# A nanobody against a Flavobacteriaceae nuclear transport factor 2 family protein

The surface this nanobody covers consists of a largely nonpolar helix face, a strand tyrosine beside it, and neighbouring loops that carry charged side chains. It belongs to a nuclear transport factor 2 family protein from Flavobacteriaceae. Every structure and binding effect here is a computed prediction, and none is measured.

Target sequence: MNPKKVLAKKYFIAFHNGNINEVHSYLTEDCMVQYGIEKPIKAREFFKQTAVMISTLKFETRNFYTSPNSNKVLVDFSYTTPNTEKDTSKTIDAIDIISFDRNNKIKNITVIPNQ

Starting nanobody: QVQLQESGGGLVQAGGSLRLSCTASGRTSSINVMGWFRQAPGKDREFVAAIWTSPGISDNAGSVKGRFTISRDNAKNTVYLQMNSLKPEDTAVYYCAAKRGLVIRTLEQYDYWGQGTQVTVSS

This is the structural model for those sequences.
């Protein structure tokens, strides 16, 4: 079994629970995050800027995919925005591409929302 | 293309309040973040506040937390910056900005900009 799939699952659970210190324990110091077509930024800065929004989302993880000898894990998931006085909840399908270094630390996360 | 029109700037005494407005027009479906940056004379443009327009979640720079509030009127494609307890150091040109995405504090990632509105806080 590819151990990167197990690590990707642990990362995703920590992320969903808002356990940001645990999230960073899975990442390289220089890990980059790219959301959609935005320019990549350091993961620490990404989570700092987005934490308040991400904390309002409900996540549903469907499947984790990888192939033998791959340094990547793809995560099929969705997230659901909250209902508010002025906004109806929306569910968005997305894919994370999680890339690992040789030490099984996450060095890049690309988030591809279906939008 | 999205066009941004700011209003509401002016001169105000320290301790006072001011409300800025920014209305988006054009292809507004191409943006989901609106916010405010400011630039004091001789300084770099800096983040003030932004809102993810759906579901209306916002965040502020530390220097203005508790004093400034960003809000949105979805029907008017308008965001507001309510500025309370104004200080002379809040004096700057305030720029409305808009983008698509999730990153809100990085000015280089904003695609659309207003022309700016001057806020001057006298002591």
């Amino acid at each position: 079994m590819n151990p990167k799939k197990v690590l990707a699952k642990k990362y995703f659970i920590a992320f969903h629970n808002g356990n940001i210190n645990e999230v960073h324990s899975y990442l390289t110091e220089d890990c980059m995050v790219q959301y959609g077509i935005e320019k990549p930024i350091k993961a620490r800065e990404f989570f700092k800027q987005t934490a308040v929004m991400i904390s309002t989302l409900k996540f549903e993880t469907r499947n984790f995919y990888t192939s033998p000898n791959s340094n990547k894990v793809l995560v099929d998931f969705s997230y659901t925005t909250p209902n508010t006085e002025k906004d109806t909840s929306k569910t968005i399908d997305a894919i994370d591409i999680i890339s690992f270094d040789r030490n099984n630390k996450i060095k890049n996360i690309t988030v591809i929302p279906n939008q | 293309q999205v066009q941004l029109q700011e209003s509401g700037g002016g001169l105000v005494q320290a301790g006072g309040s001011l409300r800025l407005s920014c209305t988006a027009s054009g292809r507004t479906s191409s943006i989901n973040v609106m916010g405010w940056f400011r630039q004091a004379p001789g300084k770099d443009r800096e983040f003030v506040a932004a809102i993810w327009t759906s579901p209306g979640i916002s965040d502020n720079a530390g220097s203005v937390k508790g004093r400034f509030t960003i809000s949105r009127d979805n029907a008017k494609n308008t965001v507001y910056l309510q500025m309370n307890s104004l200080k002379p150091e809040d004096t700057a040109v305030y720029y409305c900005a808009a983008k698509r995405g999730l990153v809100i504090r990085t000015l280089e990632q904003y695609d659309y900009w207003g022309q700016g509105t001057q806020v001057t806080v006298s002591s």

Numbering is sequential along each chain, not by an antibody scheme, and residues are the binder's unless marked as the target's. At the start, CDR2 lies across target V52 and M53, while CDR3 sits between target E38 and Q49. Each mutant is made from and compared with the template, the best design so far.

## CDR2 and the middle of CDR3

Q: True or false: S54Y/G101D is predicted to boost affinity for the target.

A: False; predicted affinity falls sharply. In the template, S54 grazes target M53 and D87, and G101 grazes target Y35 and E38. The mutant cannot be placed reliably. A carboxylate near target E38 may be repelled, or the tyrosine may lack room.

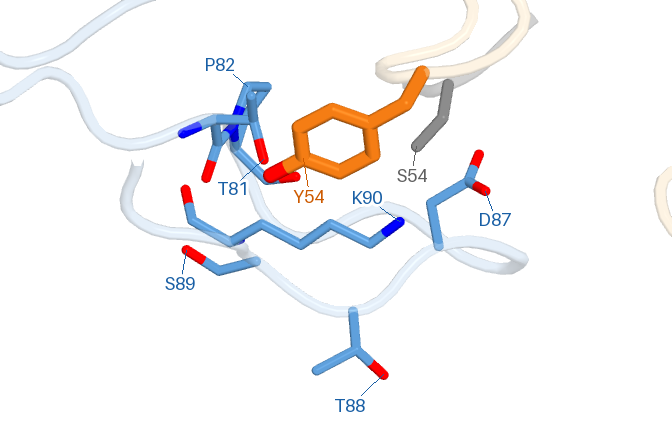
S54Y laid onto the template's pose, with the old side chain gray, the new one orange, and target residues including T81, P82 and D87 blue. Here and below, any dashes link polar atoms that lie close in one sampled model; the text goes by what most predictions agree on, which may be fewer bonds.

Q: Is T53Y/I57P expected to hold onto the target as well as the template does?

A: No, it is expected to hold on less well. Position 53 only brushes target D87 either way. P57 keeps the isoleucine's contacts with target V52 and M53 but misses target T56, and V103 loses its packing and backbone hydrogen bond with target E38. Proline restricts the backbone and may shift how the binder sits.

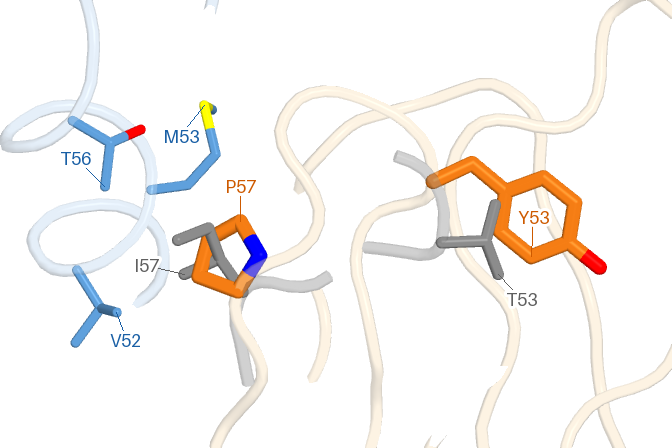
T53Y/I57P with target V52, M53 and T56.

Q: Is predicted binding enhanced by P55S/G101A?

A: No, it is greatly diminished in the prediction. P55 rests against target M53 and P82 in the template, whereas the mutant has no dependable binding mode. Serine gives up a rigid, nonpolar ring, and alanine restricts the backbone more than glycine does. Either could be responsible.

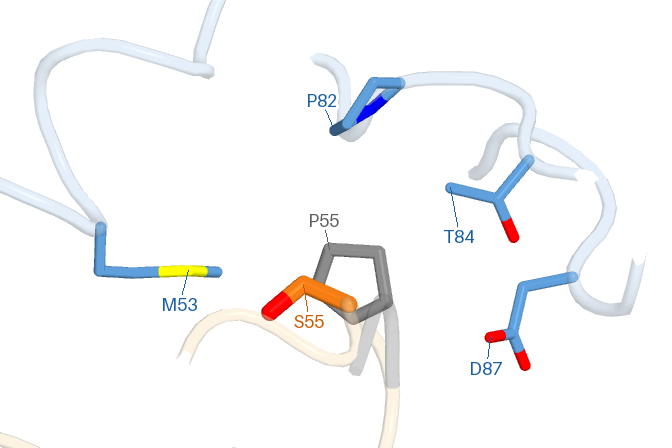
P55S laid onto the template's pose, near target M53, P82 and D87.

Q: Is the nanobody modelled as a worse binder after L102W/T106S?

A: Yes, it is modelled to bind worse. L102 lies against target Y35, F46 and T50. Tryptophan keeps target Y35 but otherwise reaches target M53, I54, L57 and Y79. The backbone hydrogen bonds from positions 102 and 103 to target E38 give way to one from G101, and D111 comes close to that like charge. S106 also loses the threonine's hydrogen bond to target Q49. The new packing apparently does not repay these costs.

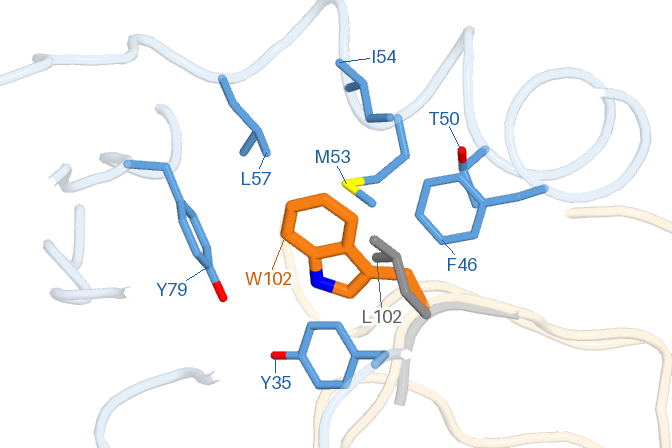
L102W among target Y35, F46, T50, M53 and Y79.

## The target helix and its flanking loops

Q: Does D59Y/R105Y reduce predicted affinity?

A: Yes, predicted affinity decreases greatly. Y105 preserves the arginine's packing and backbone hydrogen bond at target Q49. Y59, however, loses the aspartate's contact with target V52, and W52 parts from that valine too. This suggests a looser fit of CDR2 on the helix, though losing the arginine's charge may also matter.

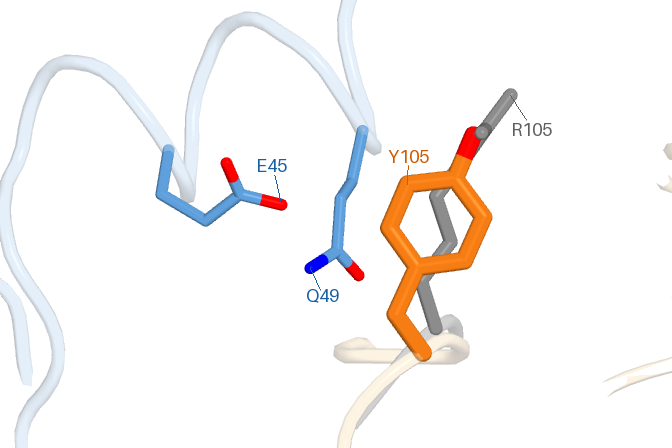
R105Y beside target E45 and Q49.

Q: True or false: P55Y/Q109I would raise computed affinity.

A: False; computed affinity drops steeply. No trustworthy complex emerges. Tyrosine may be too large for the proline's place by target M53 and P82, and an isoleucine side chain cannot supply the hydrogen bond that Q109 donates to the backbone of target K39.

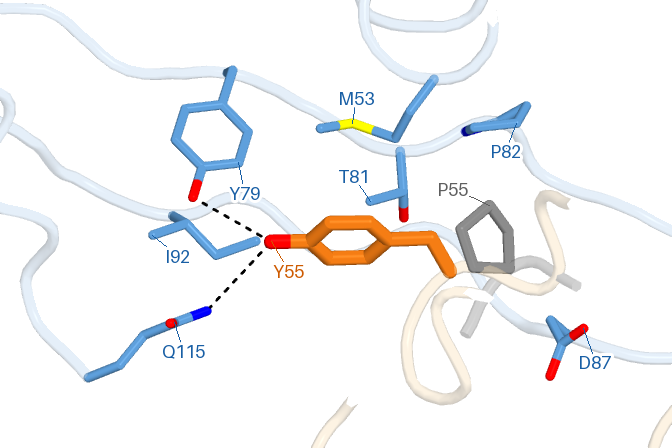
P55Y with target M53, Y79, T81 and P82.

Q: Does P55A/L102F still hold onto the target as well in the prediction?

A: No, its predicted hold is far weaker. Its position on the target is uncertain. Alanine offers target M53 and P82 less surface than proline does, while a flat phenyl ring may fit poorly where leucine meets target Y35 and F46.

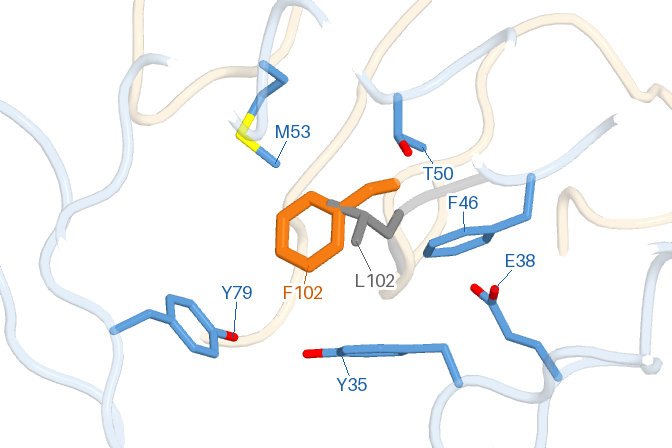
L102F with target Y35, F46, T50 and M53.

Q: Does L102I/I104E enhance modelled binding?

A: No, modelled binding is much diminished. In the template, the backbones of L102 and I104 bond to target E38 and Q49 respectively; the mutant yields no reliable arrangement to compare. Isoleucine branches closer to the backbone than leucine, and glutamate adds a charge to a nonpolar stretch, so either might unsettle the loop.

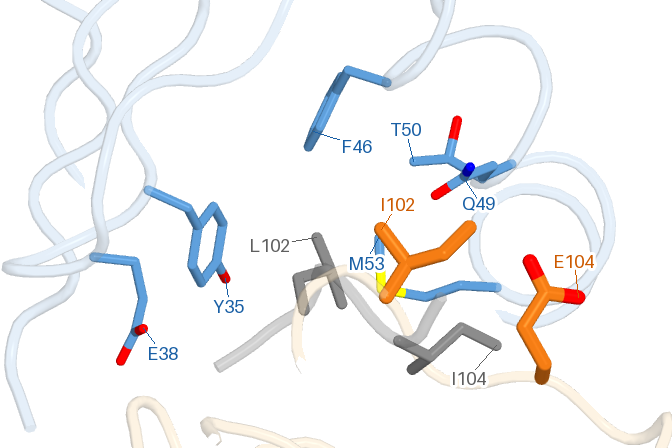
L102I/I104E with target Y35, E38, F46 and Q49.

Q: Is P55K/K99R predicted to be a worse binder than the template?

A: Yes, it is predicted to bind far worse. K55 keeps target M53 but exchanges target P82 for target L57. R99 retains the salt bridge to target E38, while L102 and V103 lose their backbone hydrogen bonds to it. Conserving a charge does not guarantee that the surrounding geometry survives.

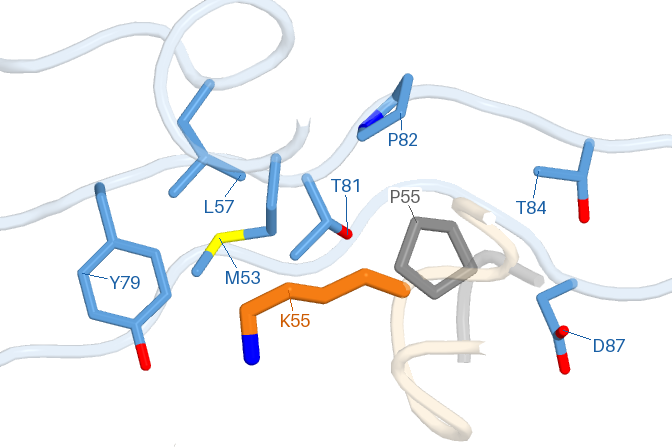
P55K with target M53, L57 and P82.

Q: Does I57Q/Q109R lower the expected affinity?

A: No, expected affinity seems about steady, and the template is kept. Q57 stays on target V52 and M53 but loses target T56. R109 keeps the bond to the backbone of target K39, adds one to that of target P40, and leans on target I41. These gains may offset the losses. The L102 and V103 backbone bonds to target E38 vanish here too, so their loss alone probably does not explain the previous mutant.

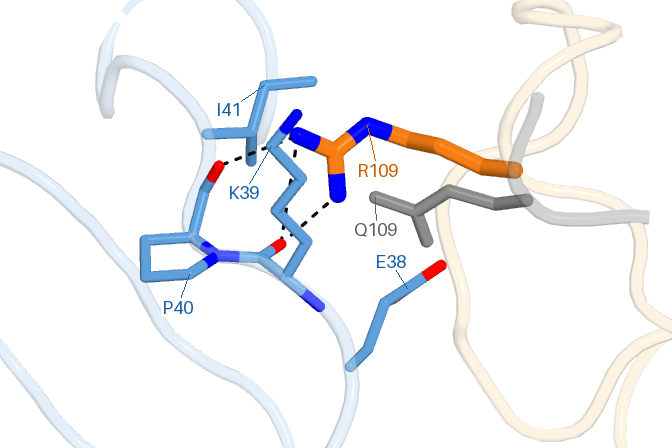
Q109R beside target K39, P40 and I41.

Q: True or false: P55F/D59H is expected to strengthen binding.

A: False; binding is expected to weaken greatly. P55 and D59 touch the helix at target M53 and V52 respectively, and with both replaced the nanobody finds no convincing placement. Small, aromatic and charged replacements for P55 have all accompanied large losses, which suggests that proline's shape matters.

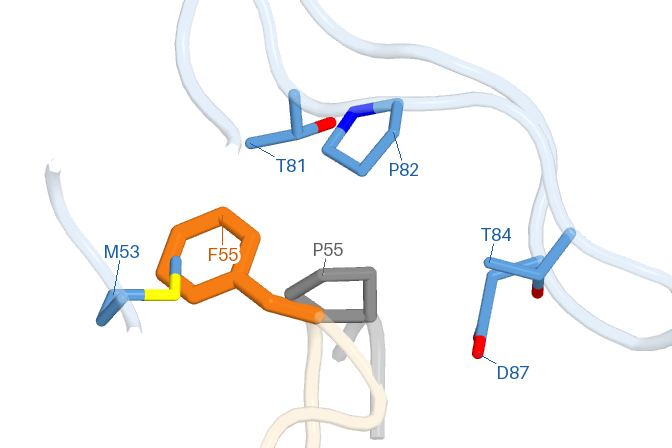
P55F laid onto the template's pose, near target M53, T81 and P82.

## Around target Q49 and E38

Q: Is T106N/D111S modelled to hold on as well as the template?

A: Yes, and its modelled hold is even better, so it becomes the template. N106 hydrogen-bonds to target Q49 as threonine does, position 111 has no stable contact before or after, and D59 leaves target V52. These contacts do not explain the gain. One possibility is that removing the aspartate eases repulsion from target E38.

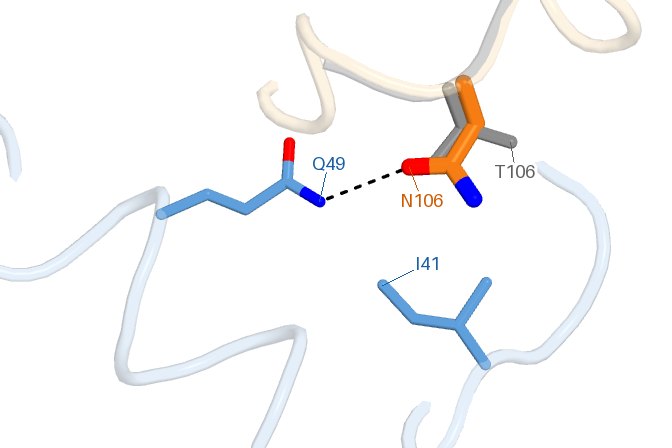
T106N with target I41 and Q49.

Q: Is computed binding enhanced by P55Y/N106T?

A: No, computed binding is strongly diminished. The restored T106 still bonds to target Q49. Y55 keeps target M53 but trades target P82 for target T81, and S54 loses a hydrogen bond to target D87. Earlier mutants cast suspicion on the proline's removal, although the reversion may contribute.

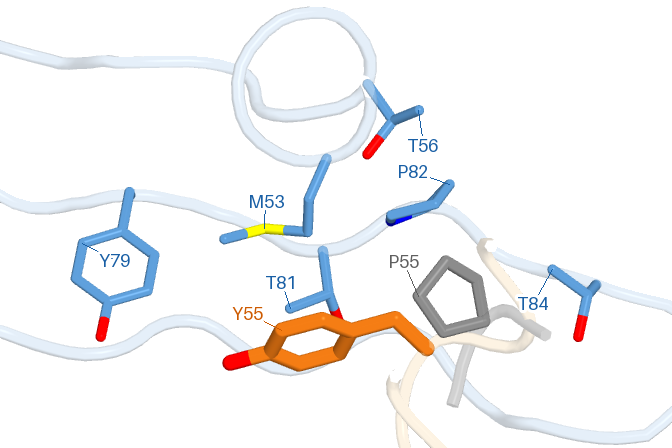
P55Y with target M53, T56, T81 and P82.

Q: Does K99R/R105N make a worse binder in the prediction?

A: Yes, predicted binding is far worse. In the template, K99 pairs with target E38 and R105 lies along target Q49, bonding to it through the backbone. The mutant's contacts are too uncertain to read. Both mutants containing K99R fare badly, so the bulkier guanidinium may fit poorly, but neither isolates it.

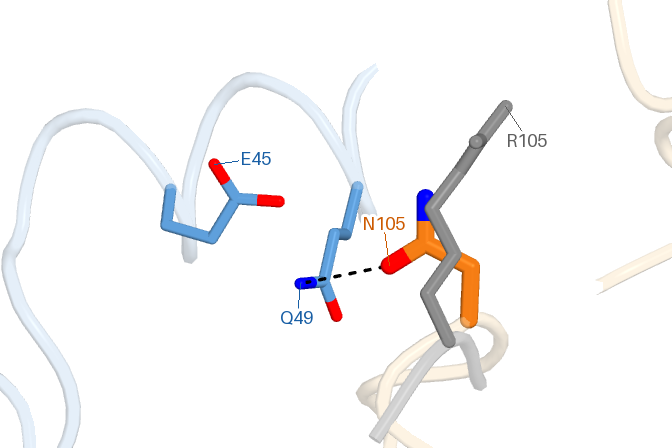
R105N beside target E45 and Q49.

Q: Does W52Y/K99S reduce modelled affinity?

A: No, modelled affinity seems to increase, and both substitutions join the template. W52 covers target T50, V52 and M53, whereas Y52 keeps only the methionine. S99 gives up the salt bridge and merely skims target E38. Elsewhere, S54 switches its hydrogen bond from target D87 to target T81, framework N74 bonds to target D87, and R100 settles against target I37. The smaller side chains may let the nanobody seat itself differently.

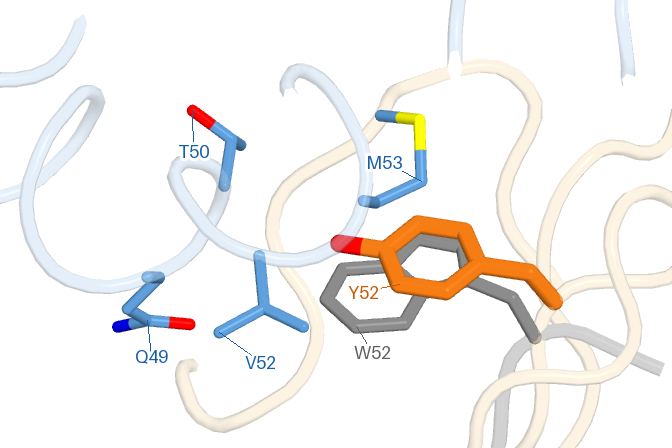
W52Y with target T50, V52 and M53.

## The rim of the site and the CDR3 backbone

Q: True or false: S30G/I104L would boost predicted affinity.

A: True; predicted affinity goes up, and this mutant becomes the template. G30 largely gives up the serine's contact with target Q115, and L104 keeps the backbone hydrogen bond to target Q49. Q109 gains packing against target I41, while S54 loses its bond to target T81 and R100 loses a salt bridge to target E38. The contacts offer no clear reason for the improvement.

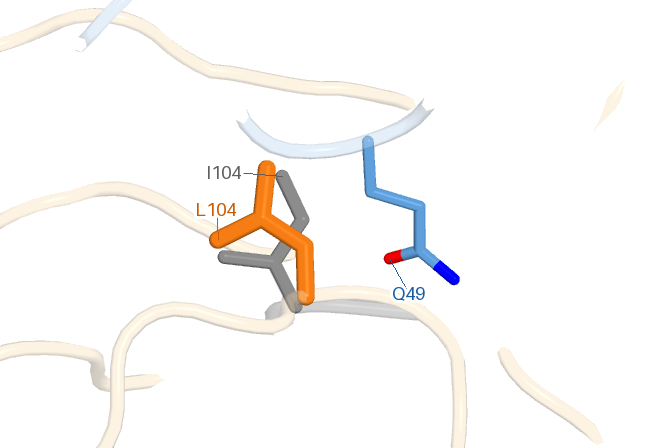
I104L beside target Q49.

Q: Is S54N/G101A expected to hold onto the target as well as before?

A: No, it is expected to hold on far less well, and the template stays. Both positions go from glancing to close contact: N54 bonds to target T81 and presses on target D87, and A101 meets target E38. Meanwhile R100 leaves target I37. Added contact need not help, and since every replacement of G101 accompanies a large loss, the loop may need glycine's small size or flexibility.

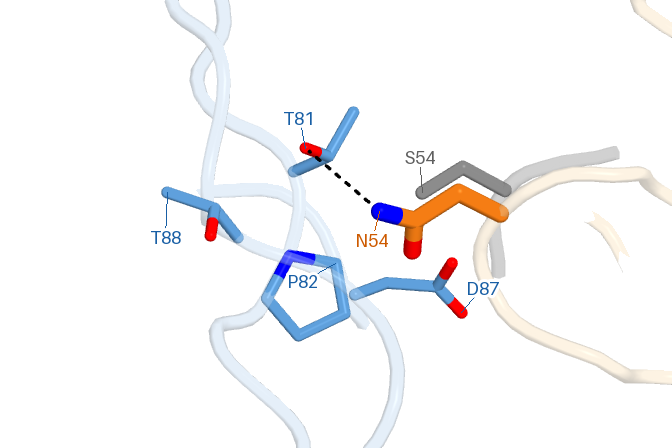
S54N with target T81, P82, D87 and T88.

## What this target wants from a binder

The best design carries S30G/W52Y/K99S/I104L/T106N/D111S. It is predicted to bind far better than the starting nanobody, with a confidently modelled interface.

Final nanobody: QVQLQESGGGLVQAGGSLRLSCTASGRTSGINVMGWFRQAPGKDREFVAAIYTSPGISDNAGSVKGRFTISRDNAKNTVYLQMNSLKPEDTAVYYCAASRGLVLRNLEQYSYWGQGTQVTVSS

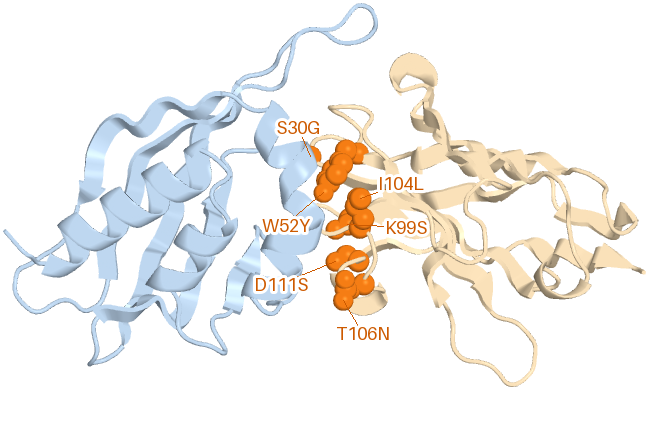
The final complex, with the target pale blue, the binder pale orange, and side chains that differ from the start as orange spheres.

The predictions favor nonpolar packing around target M53, supplied by Y52, P55, I57 and L102. P55 also reaches target T56 and P82, L102 meets target Y35 and F46, and V103 covers target I41 and F46.

Around this patch they favor hydrogen bonds. Target Q49 takes them from N106 and the backbones of L104 and R105, and the backbone of target K39 from Q109. In the final model, target E38 bonds to the small, neutral S99 and S111 and to the backbone of R100, while framework R72 and N74 engage target D87.

Because substitutions come in pairs, lessons about single positions remain inferences. The predictions most consistently favor keeping proline at 55, glycine at 101 and leucine at 102. More tentatively, they argue against enlarging S54, placing an aromatic ring at 59 or arginine at 99, and replacing R105.